# Side-chain replacements in a minibinder against a DUF393 protein

The target was a DUF393 domain-containing protein from a Dehalococcoidia bacterium.

Target sequence: MTGKSTDRGWLLFDGECLLCRRLAGWVEHRNHRNHLWVVSYQEATSPPMTPTLQKACPETLHAITTEGQVLRGGDAAIYTLEAIGFRSLAKLLWMKPLRAIVRFGYEVIARRLGSQSCRQ

Starting binder sequence: EEEEASLPVPEYVALIASAIRGLREIERDILTFIGDTTRERREKGLKPKFARQLEDIQPVVRAMFGFFIGTIRRVVAEKIANN

Computed backbone of the complex, before any changes:
């Protein structure tokens, strides 16, 4: 995480979670314009990784925008969709009521799965 | 930043249609990933509790995507009616 602009954002996923790995593969397959670095947080370089971010990544999904903004959970998911070409959907999802629904839904799924259960 | 919802009605319809297509594609892919992962775990006998957790979230995922689509349509219908 820096204060510098970059030409790509980062998606930092849990490489030890099978579902997360499959979803990251889906994201990478759709990353045709190369707007994202899709990297497990376990393998990410520093920068953009920091000790604080390394401790936070096991708890939830993180993304880092081209401006260096760190996004978490549902916000990271919206940014990811925007970056890989779901721009119309992302425009709507950034609206306040829909953004709240994404955040809530992300937390519901995360609670149902449990971080330990997802890891292999 | 947020796109203004003052677009002409035909452009709003195109935006909504594109967004709903995206949502349904994502929903299909997520449910496929969950189903494939569940089947693989059951066939190999690995972590049967996790396989049950995956099965338990499928209806939640379906309900959430249905709610998203319904909410998107309602928000846009309100903006069209107020326009």
């Amino acid at each position: 995480m820096t204060g510098k602009s970059t030409d790509r954002g980062w998606l930092l996923f849990d490489g030890e979670c099978l579902l997360c790995r499959r979803l990251a593969g889906w994201v990478e397959h759709r990353n045709h314009r190369n707007h994202l670095w899709v990297v497990s947080y376990q393998e990410a370089t520093s920068p953009p990784m920091t000790p604080t971010l390394q401790k936070a990544c096991p708890e939830t999904l993180h993304a880092i925008t081209t401006e260096g903004q760190v996004l978490r959970g549902g916000d990271a998911a919206i940014y990811t969709l925007e970056a890989i070409g779901f721009r119309s959907l992302a425009k709507l999802l950034w609206m306040k009521p829909l953004r709240a629904i994404v955040r809530f839904g992300y937390e519901v799924i995360a609670r149902r799965l449990g971080s330990q259960s997802c890891r292999q | 930043e947020e796109e203004e919802a003052s677009l002409p009605v035909p452009e709003y319809v195109a935006l909504i249609a594109s967004a709903i297509r995206g949502l349904r594609e994502i929903e299909r892919d997520i449910l496929t990933f969950i189903g494939d992962t569940t089947r693989e775990r059951r066939e190999k006998g690995l972590k049967p509790k996790f396989a049950r957790q995956l099965e338990d979230i499928q209806p939640v995922v379906r309900a959430m995507f249905g709610f998203f689509i319904g909410t998107i349509r309602r928000v846009v219908a309100e903006k069209i009616a107020n326009n």

All structures and outcomes described here were computed predictions, not measurements.

## Helix 1 along target W26, F86 and S88

The first design paired the replacements I26E and I30L in binder helix 1. I26 had nestled against target W26, L81 and F86, while I30 only grazed target L23. For binding to the target, the pair was predicted to be very harmful, and the starting sequence remained the baseline. No reliable bound arrangement emerged. A charged glutamate among nonpolar side chains was a likely cause, although a contribution from I30L could not be excluded.

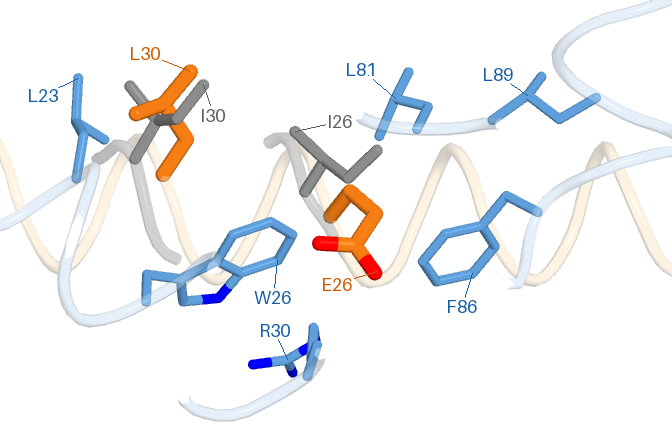
I26E and I30L near target L23, W26, L81 and F86, with old side chains in gray, new ones in orange and target residues in blue. Throughout, dashed lines are the polar contacts of just the one model drawn; the description keeps to bonds found in a majority of the models.

Consider E25Y, which replaced a helix 1 glutamate that formed a salt bridge with target R30. It worsened predicted binding and was dropped. The binder's placement became uncertain, leaving no new contacts to inspect. Besides lacking the charge, the bulky ring may have fitted poorly at this spot.

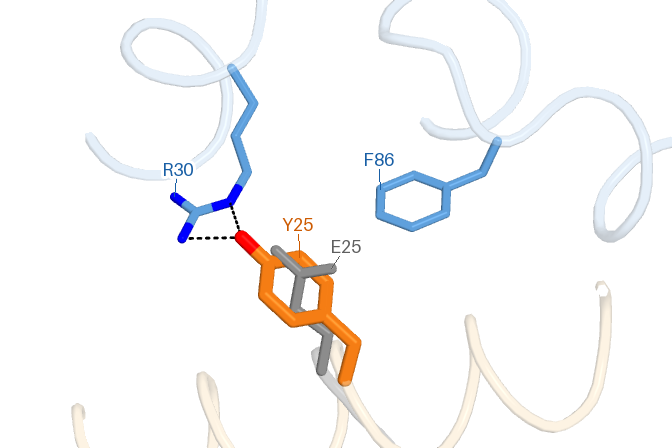
E25Y beside target R30 and F86.

The next design combined L15H in helix 1 with I72V in helix 2. L15 had rested on target S88 and L92, and I72 on target L92 and L98. Together they made modelled binding little different, and neither was kept. H15 formed a hydrogen bond to target S88, while the shorter V72 scarcely reached target L92. The polar contact may have offset the lost packing.

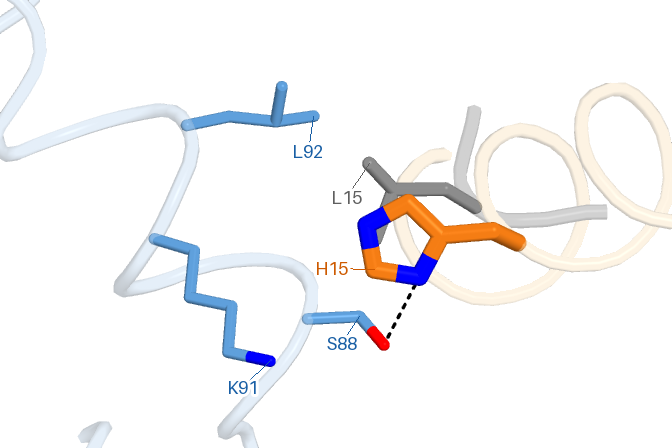
L15H with target S88, K91 and L92.

I26M changed only the isoleucine that sat against target W26, L81 and F86. Applied to this binder, it was predicted to be detrimental, so I26 stayed. The complex could not be modelled with confidence. Since methionine is also nonpolar, the result suggested that shape mattered too, with compact, branched isoleucine fitting better than a long, flexible chain.

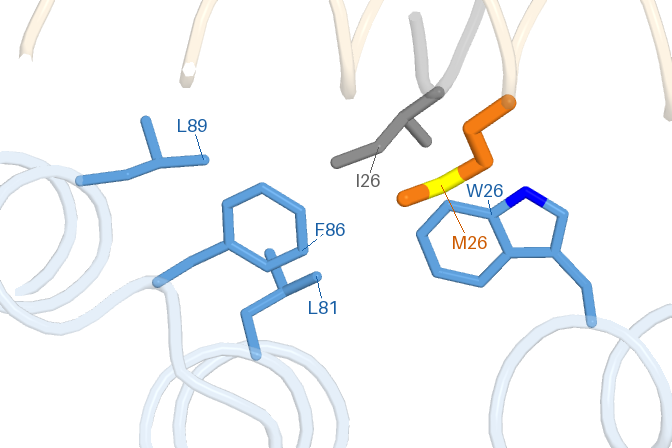
I26M among target W26, L81, F86 and L89.

## The surfaces around target I101 and L89

F67W enlarged a helix 2 ring that had no consistent contact with the target. For predicted binding, the replacement was inconsequential, and it was not adopted. W67 did reach target I101 and F104. The position probably lay at the rim of the interface, where extra contact added little.

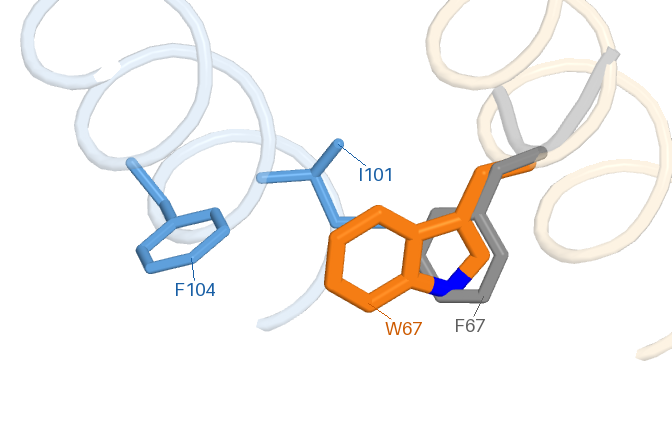
F67W next to target I101 and F104.

Consider next G22F in helix 1 with F68Y in helix 2. G22 had lightly brushed target F86 and L89, and F68 had pressed against target I101 and V102. The pair greatly worsened computed binding and was discarded. With no dependable complex to examine, either replacement could have been responsible. A ring in place of glycine may have crowded the interface, or the tyrosine hydroxyl may have been buried without a hydrogen-bond partner.

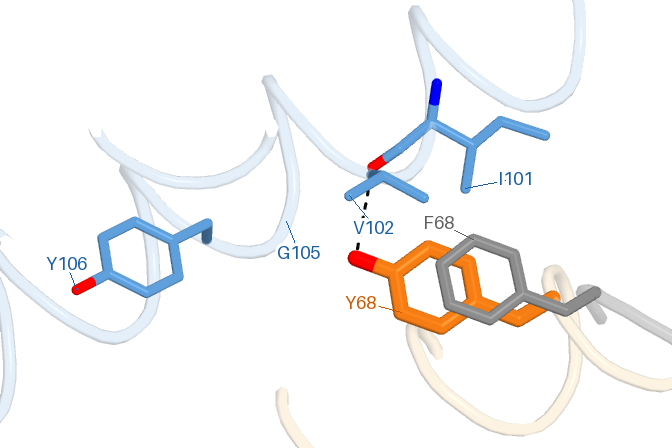
F68Y with target I101, V102, G105 and Y106.

Another design joined T37N in helix 1 to M64W in helix 2. T37 had touched target L18, and M64 had lain across target G105 and I109. These replacements made predicted binding weaker, leaving the baseline unchanged. The binder could not be placed reliably. Tryptophan may have been too large to lie against the target helix, or asparagine may have suited the neighboring leucine less well than threonine with its methyl group.

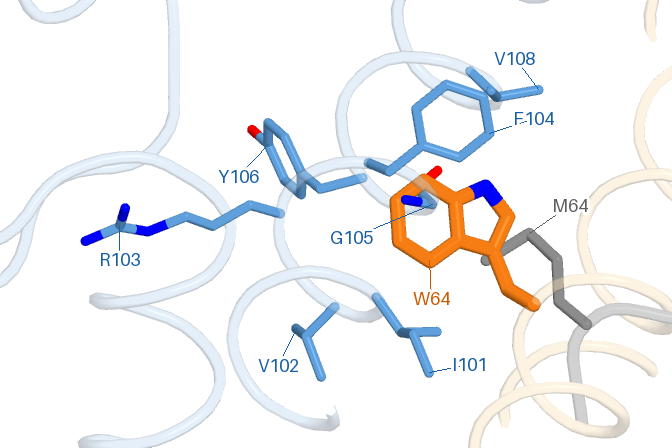
M64W laid onto the earlier design's pose, near target I101, F104, G105 and V108.

L15G and L23I altered two helix 1 leucines, the former in contact with target S88 and L92 and the latter with target L89. In this binder they were predicted to be detrimental, and both were set aside. No trustworthy bound structure resulted. Glycine removes packing surface and tends to loosen a helix, while isoleucine branches close to the backbone and fits differently from leucine, so either could have contributed.

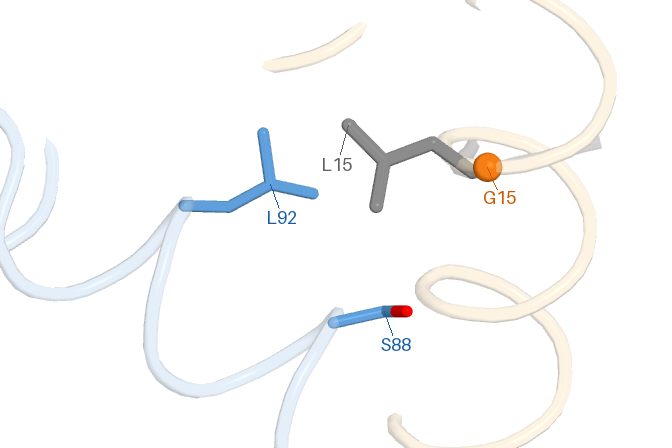
L15G opposite target S88 and L92.

## Around target R22, G105 and L113

F33I in helix 1 came with K47N in the loop between the binder's helices. F33 had spread over target L19, R22, L23 and W26, and K47 had touched target Q120. For binding to the target, the pair was predicted to be highly beneficial, and it became the baseline.

I33 retained contact with target L23 and W26, and N47 still met target Q120. Elsewhere, binder Q53 gained a hydrogen bond to the backbone of target L113. A smaller side chain at position 33 may have let the helices settle more comfortably, although neither replacement was tested alone.

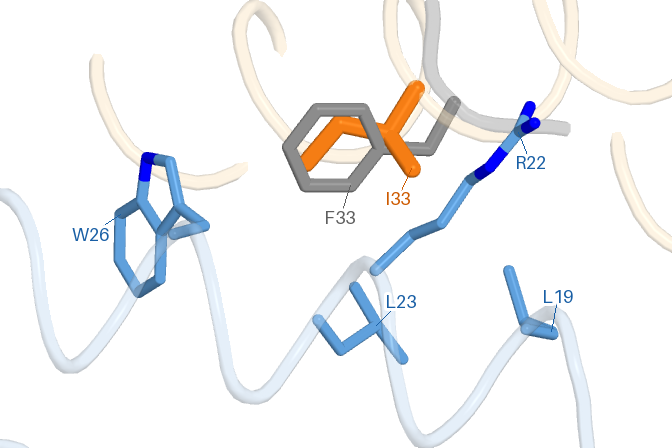
F33I against target L19, R22, L23 and W26.

Take Q53M with D56N, both in helix 2. Q53 had leaned on target L113 and formed hydrogen bonds to its backbone and to target S117, whereas D56 hardly reached target R112. The pair left predicted binding about the same and was not retained. M53 lay against target R112 and L113, and N56 remained marginal. Nonpolar packing plausibly made up for the missing hydrogen bonds.

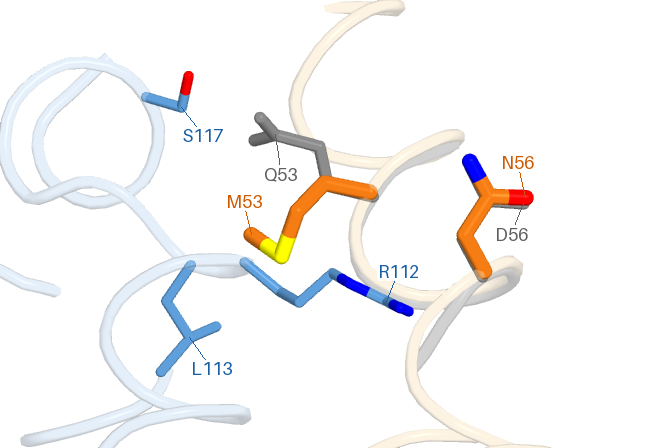
Q53M and D56N near target R112, L113 and S117.

I16V and M64A shortened a side chain on each helix. In the baseline, I16 contacted target L92 and M64 contacted target G105. The trimming made no real difference to modelled binding, so the baseline stood. V16 only skimmed target L92, and A64 had no stable contact, suggesting that neither original contact was essential.

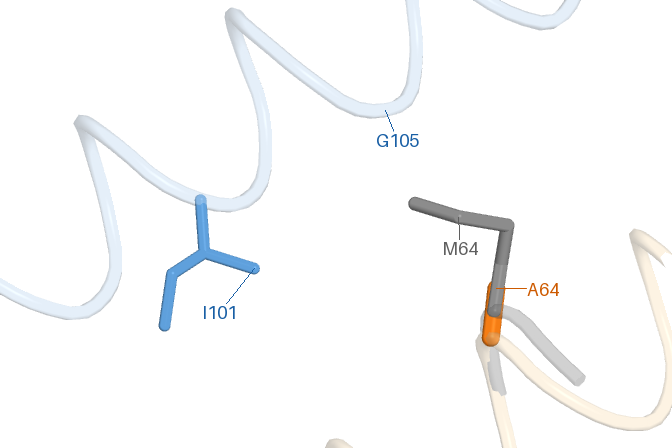
M64A facing target I101 and G105.

The following design carried L23V and T37W in helix 1. Binder L23 had rested on target L89, while T37 touched target L18 and formed a hydrogen bond to target R22. Applied to the baseline, the pair was predicted to be detrimental and was rejected.

V23 still reached target L89, and W37 lay against target L19 and R22 without the hydrogen bond. Binder F50 and L54 gained contact with target L113, but binder Q53 lost its hydrogen bonds. The large ring may have shifted this end of the interface, though valine's branching could also have played a part.

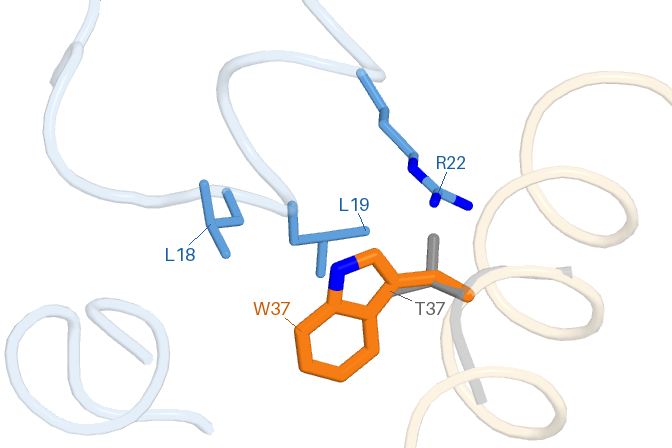
T37W beside target L18, L19 and R22.

## The target's L93 to V102 patch and the interface edges

F68L changed the helix 2 ring that sat on target I101 and V102. For predicted binding, this replacement was beneficial, and it entered the baseline. L68 kept both partners and also reached target L93 and L98, while binder V60 gained contact with target V108. Leucine's forked tip probably fitted among these aliphatic side chains better than a flat ring had. Here the gain could be assigned to a single replacement.

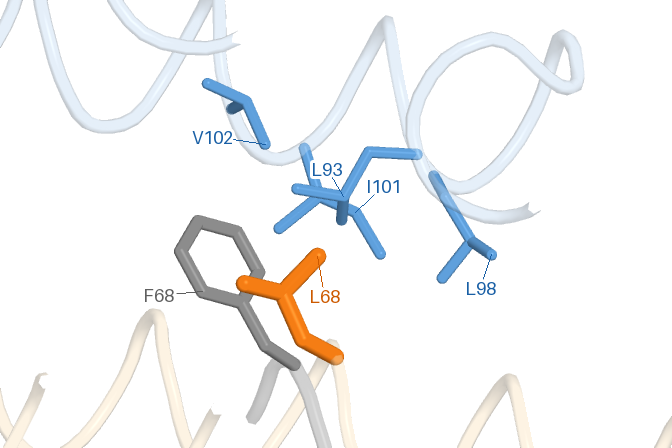
F68L among target L93, L98, I101 and V102.

Consider L23F with E25D in helix 1, where the leucine had touched target L89 and the glutamate had paired with target R30. The combination left computed binding essentially alone and was not carried forward. F23 extended to target L93 as well as L89, but the shorter D25 lost the salt bridge. Either that bridge mattered little or the added packing compensated for it.

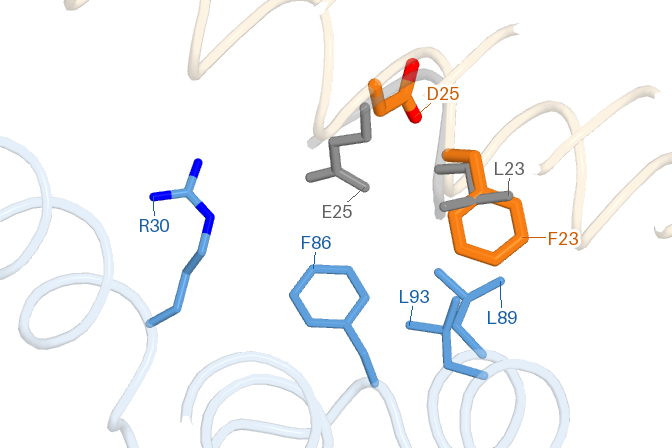
L23F and E25D with target R30, F86, L89 and L93.

F67A removed a helix 2 ring that, in the current baseline, touched target I101. It made predicted binding no different to speak of, and F67 was retained. Alanine still contacted target I101. Together with the earlier tryptophan result, this suggested that side-chain size mattered little at position 67.

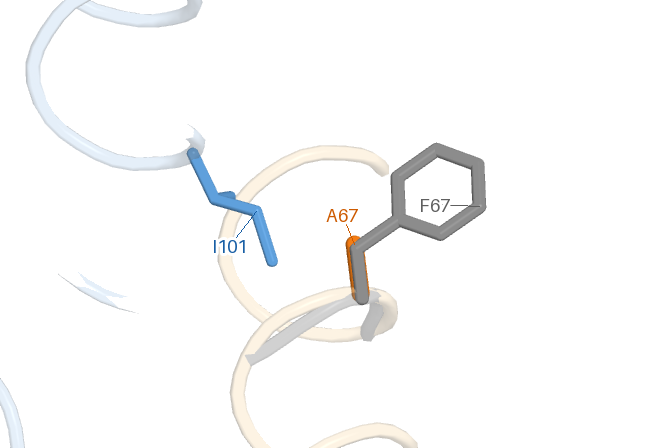
F67A next to target I101.

S18E lengthened a helix 1 side chain that had only just reached target S88. Applied to this binder, it was predicted to be neutral and was not kept. E18 lay against target S88 and formed a hydrogen bond to it, while binder N47 lost contact with target Q120. A hydrogen bond near the surface competes with water, which may explain the lack of benefit.

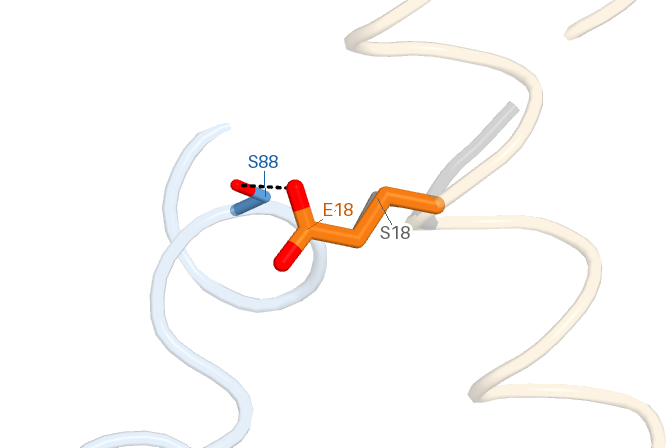
S18E beside target S88.

G22K in helix 1 was combined with D56A in helix 2. Both original residues had made only glancing contact, G22 with target F86 and L89 and D56 with target R112. For modelled binding, the pair was inconsequential, and the baseline held. K22 rested on target F86, and A56 stayed peripheral. Position 22 thus appeared to have room for a long side chain, at least a flexible one.

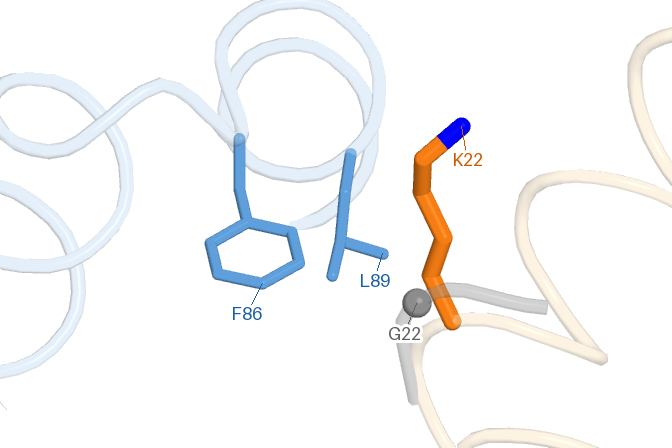
G22K near target F86 and L89.

Take Q53T together with F67A in helix 2. Q53 had formed hydrogen bonds to target S117 and the backbone of target L113, and F67 had touched target I101. This design left predicted binding roughly unchanged and was not adopted. T53 contacted target L113 without those hydrogen bonds, and A67 still met target I101. As with methionine, the glutamine's polar contacts seemed dispensable.

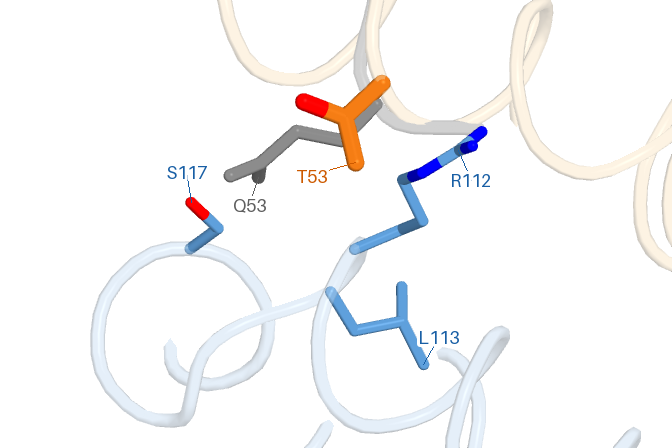
Q53T with target R112, L113 and S117.

E4V, in the binder's N-terminal loop, was paired with V75M in helix 2. Neither original residue had engaged the target consistently. The replacements made predicted binding stronger, and both joined the baseline. V4 met target M95, M75 reached target M95 and L98, and binder A19 gained contact with target S88. The new side chains probably extended the nonpolar interface onto the target loop, although their separate contributions remained unknown.

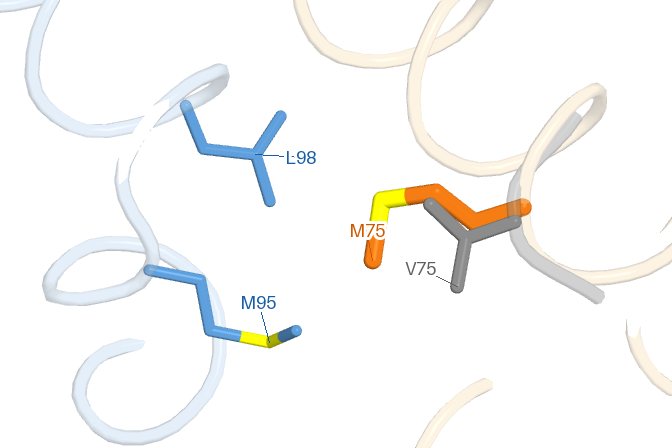
V75M against target M95 and L98.

## The interface as a whole

The best design carried E4V, F33I, K47N, F68L and V75M. Its interface was modelled with confidence, and its predicted binding was far better than that of the starting binder.

Final binder sequence: EEEVASLPVPEYVALIASAIRGLREIERDILTIIGDTTRERREKGLNPKFARQLEDIQPVVRAMFGFLIGTIRRMVAEKIANN

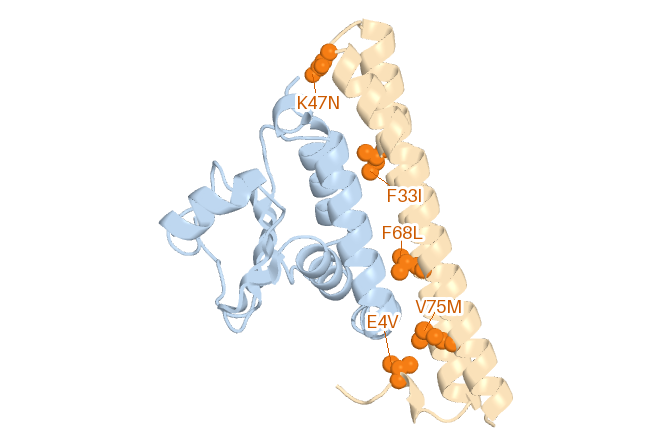
The final complex, with the target in pale blue, the binder in pale orange and side chains that differ from the start as orange spheres.

The predictions favored two helices presenting medium-sized, nonpolar side chains. On helix 1, this meant isoleucine at position 26 against target W26, L81 and F86, and isoleucine at 33, tested alongside K47N, against target L23 and W26. On helix 2, it meant leucine at 68 against target L98, I101 and V102. Binder V4 and M75, favored as a pair, carried that surface out to target M95. Binder F50, I57, V60 and V61 also lined the interface but were never varied.

Polar contacts bordered this core, with binder E25 and D29 pairing with target R30, and binder T37 and E40 engaging target R22. Binder positions 18, 53, 56 and 67 tolerated the replacements tried, and an extra contact did not by itself bring better predicted binding.

The predictions argued against glutamate or methionine at binder position 26 and tyrosine at 25. With less certainty, because these came in pairs, they also disfavored glycine at 15, phenylalanine at 22, isoleucine or valine at 23, asparagine or tryptophan at 37, tryptophan at 64 and tyrosine at 68. Overall, they favored a close aliphatic fit over added aromatic bulk.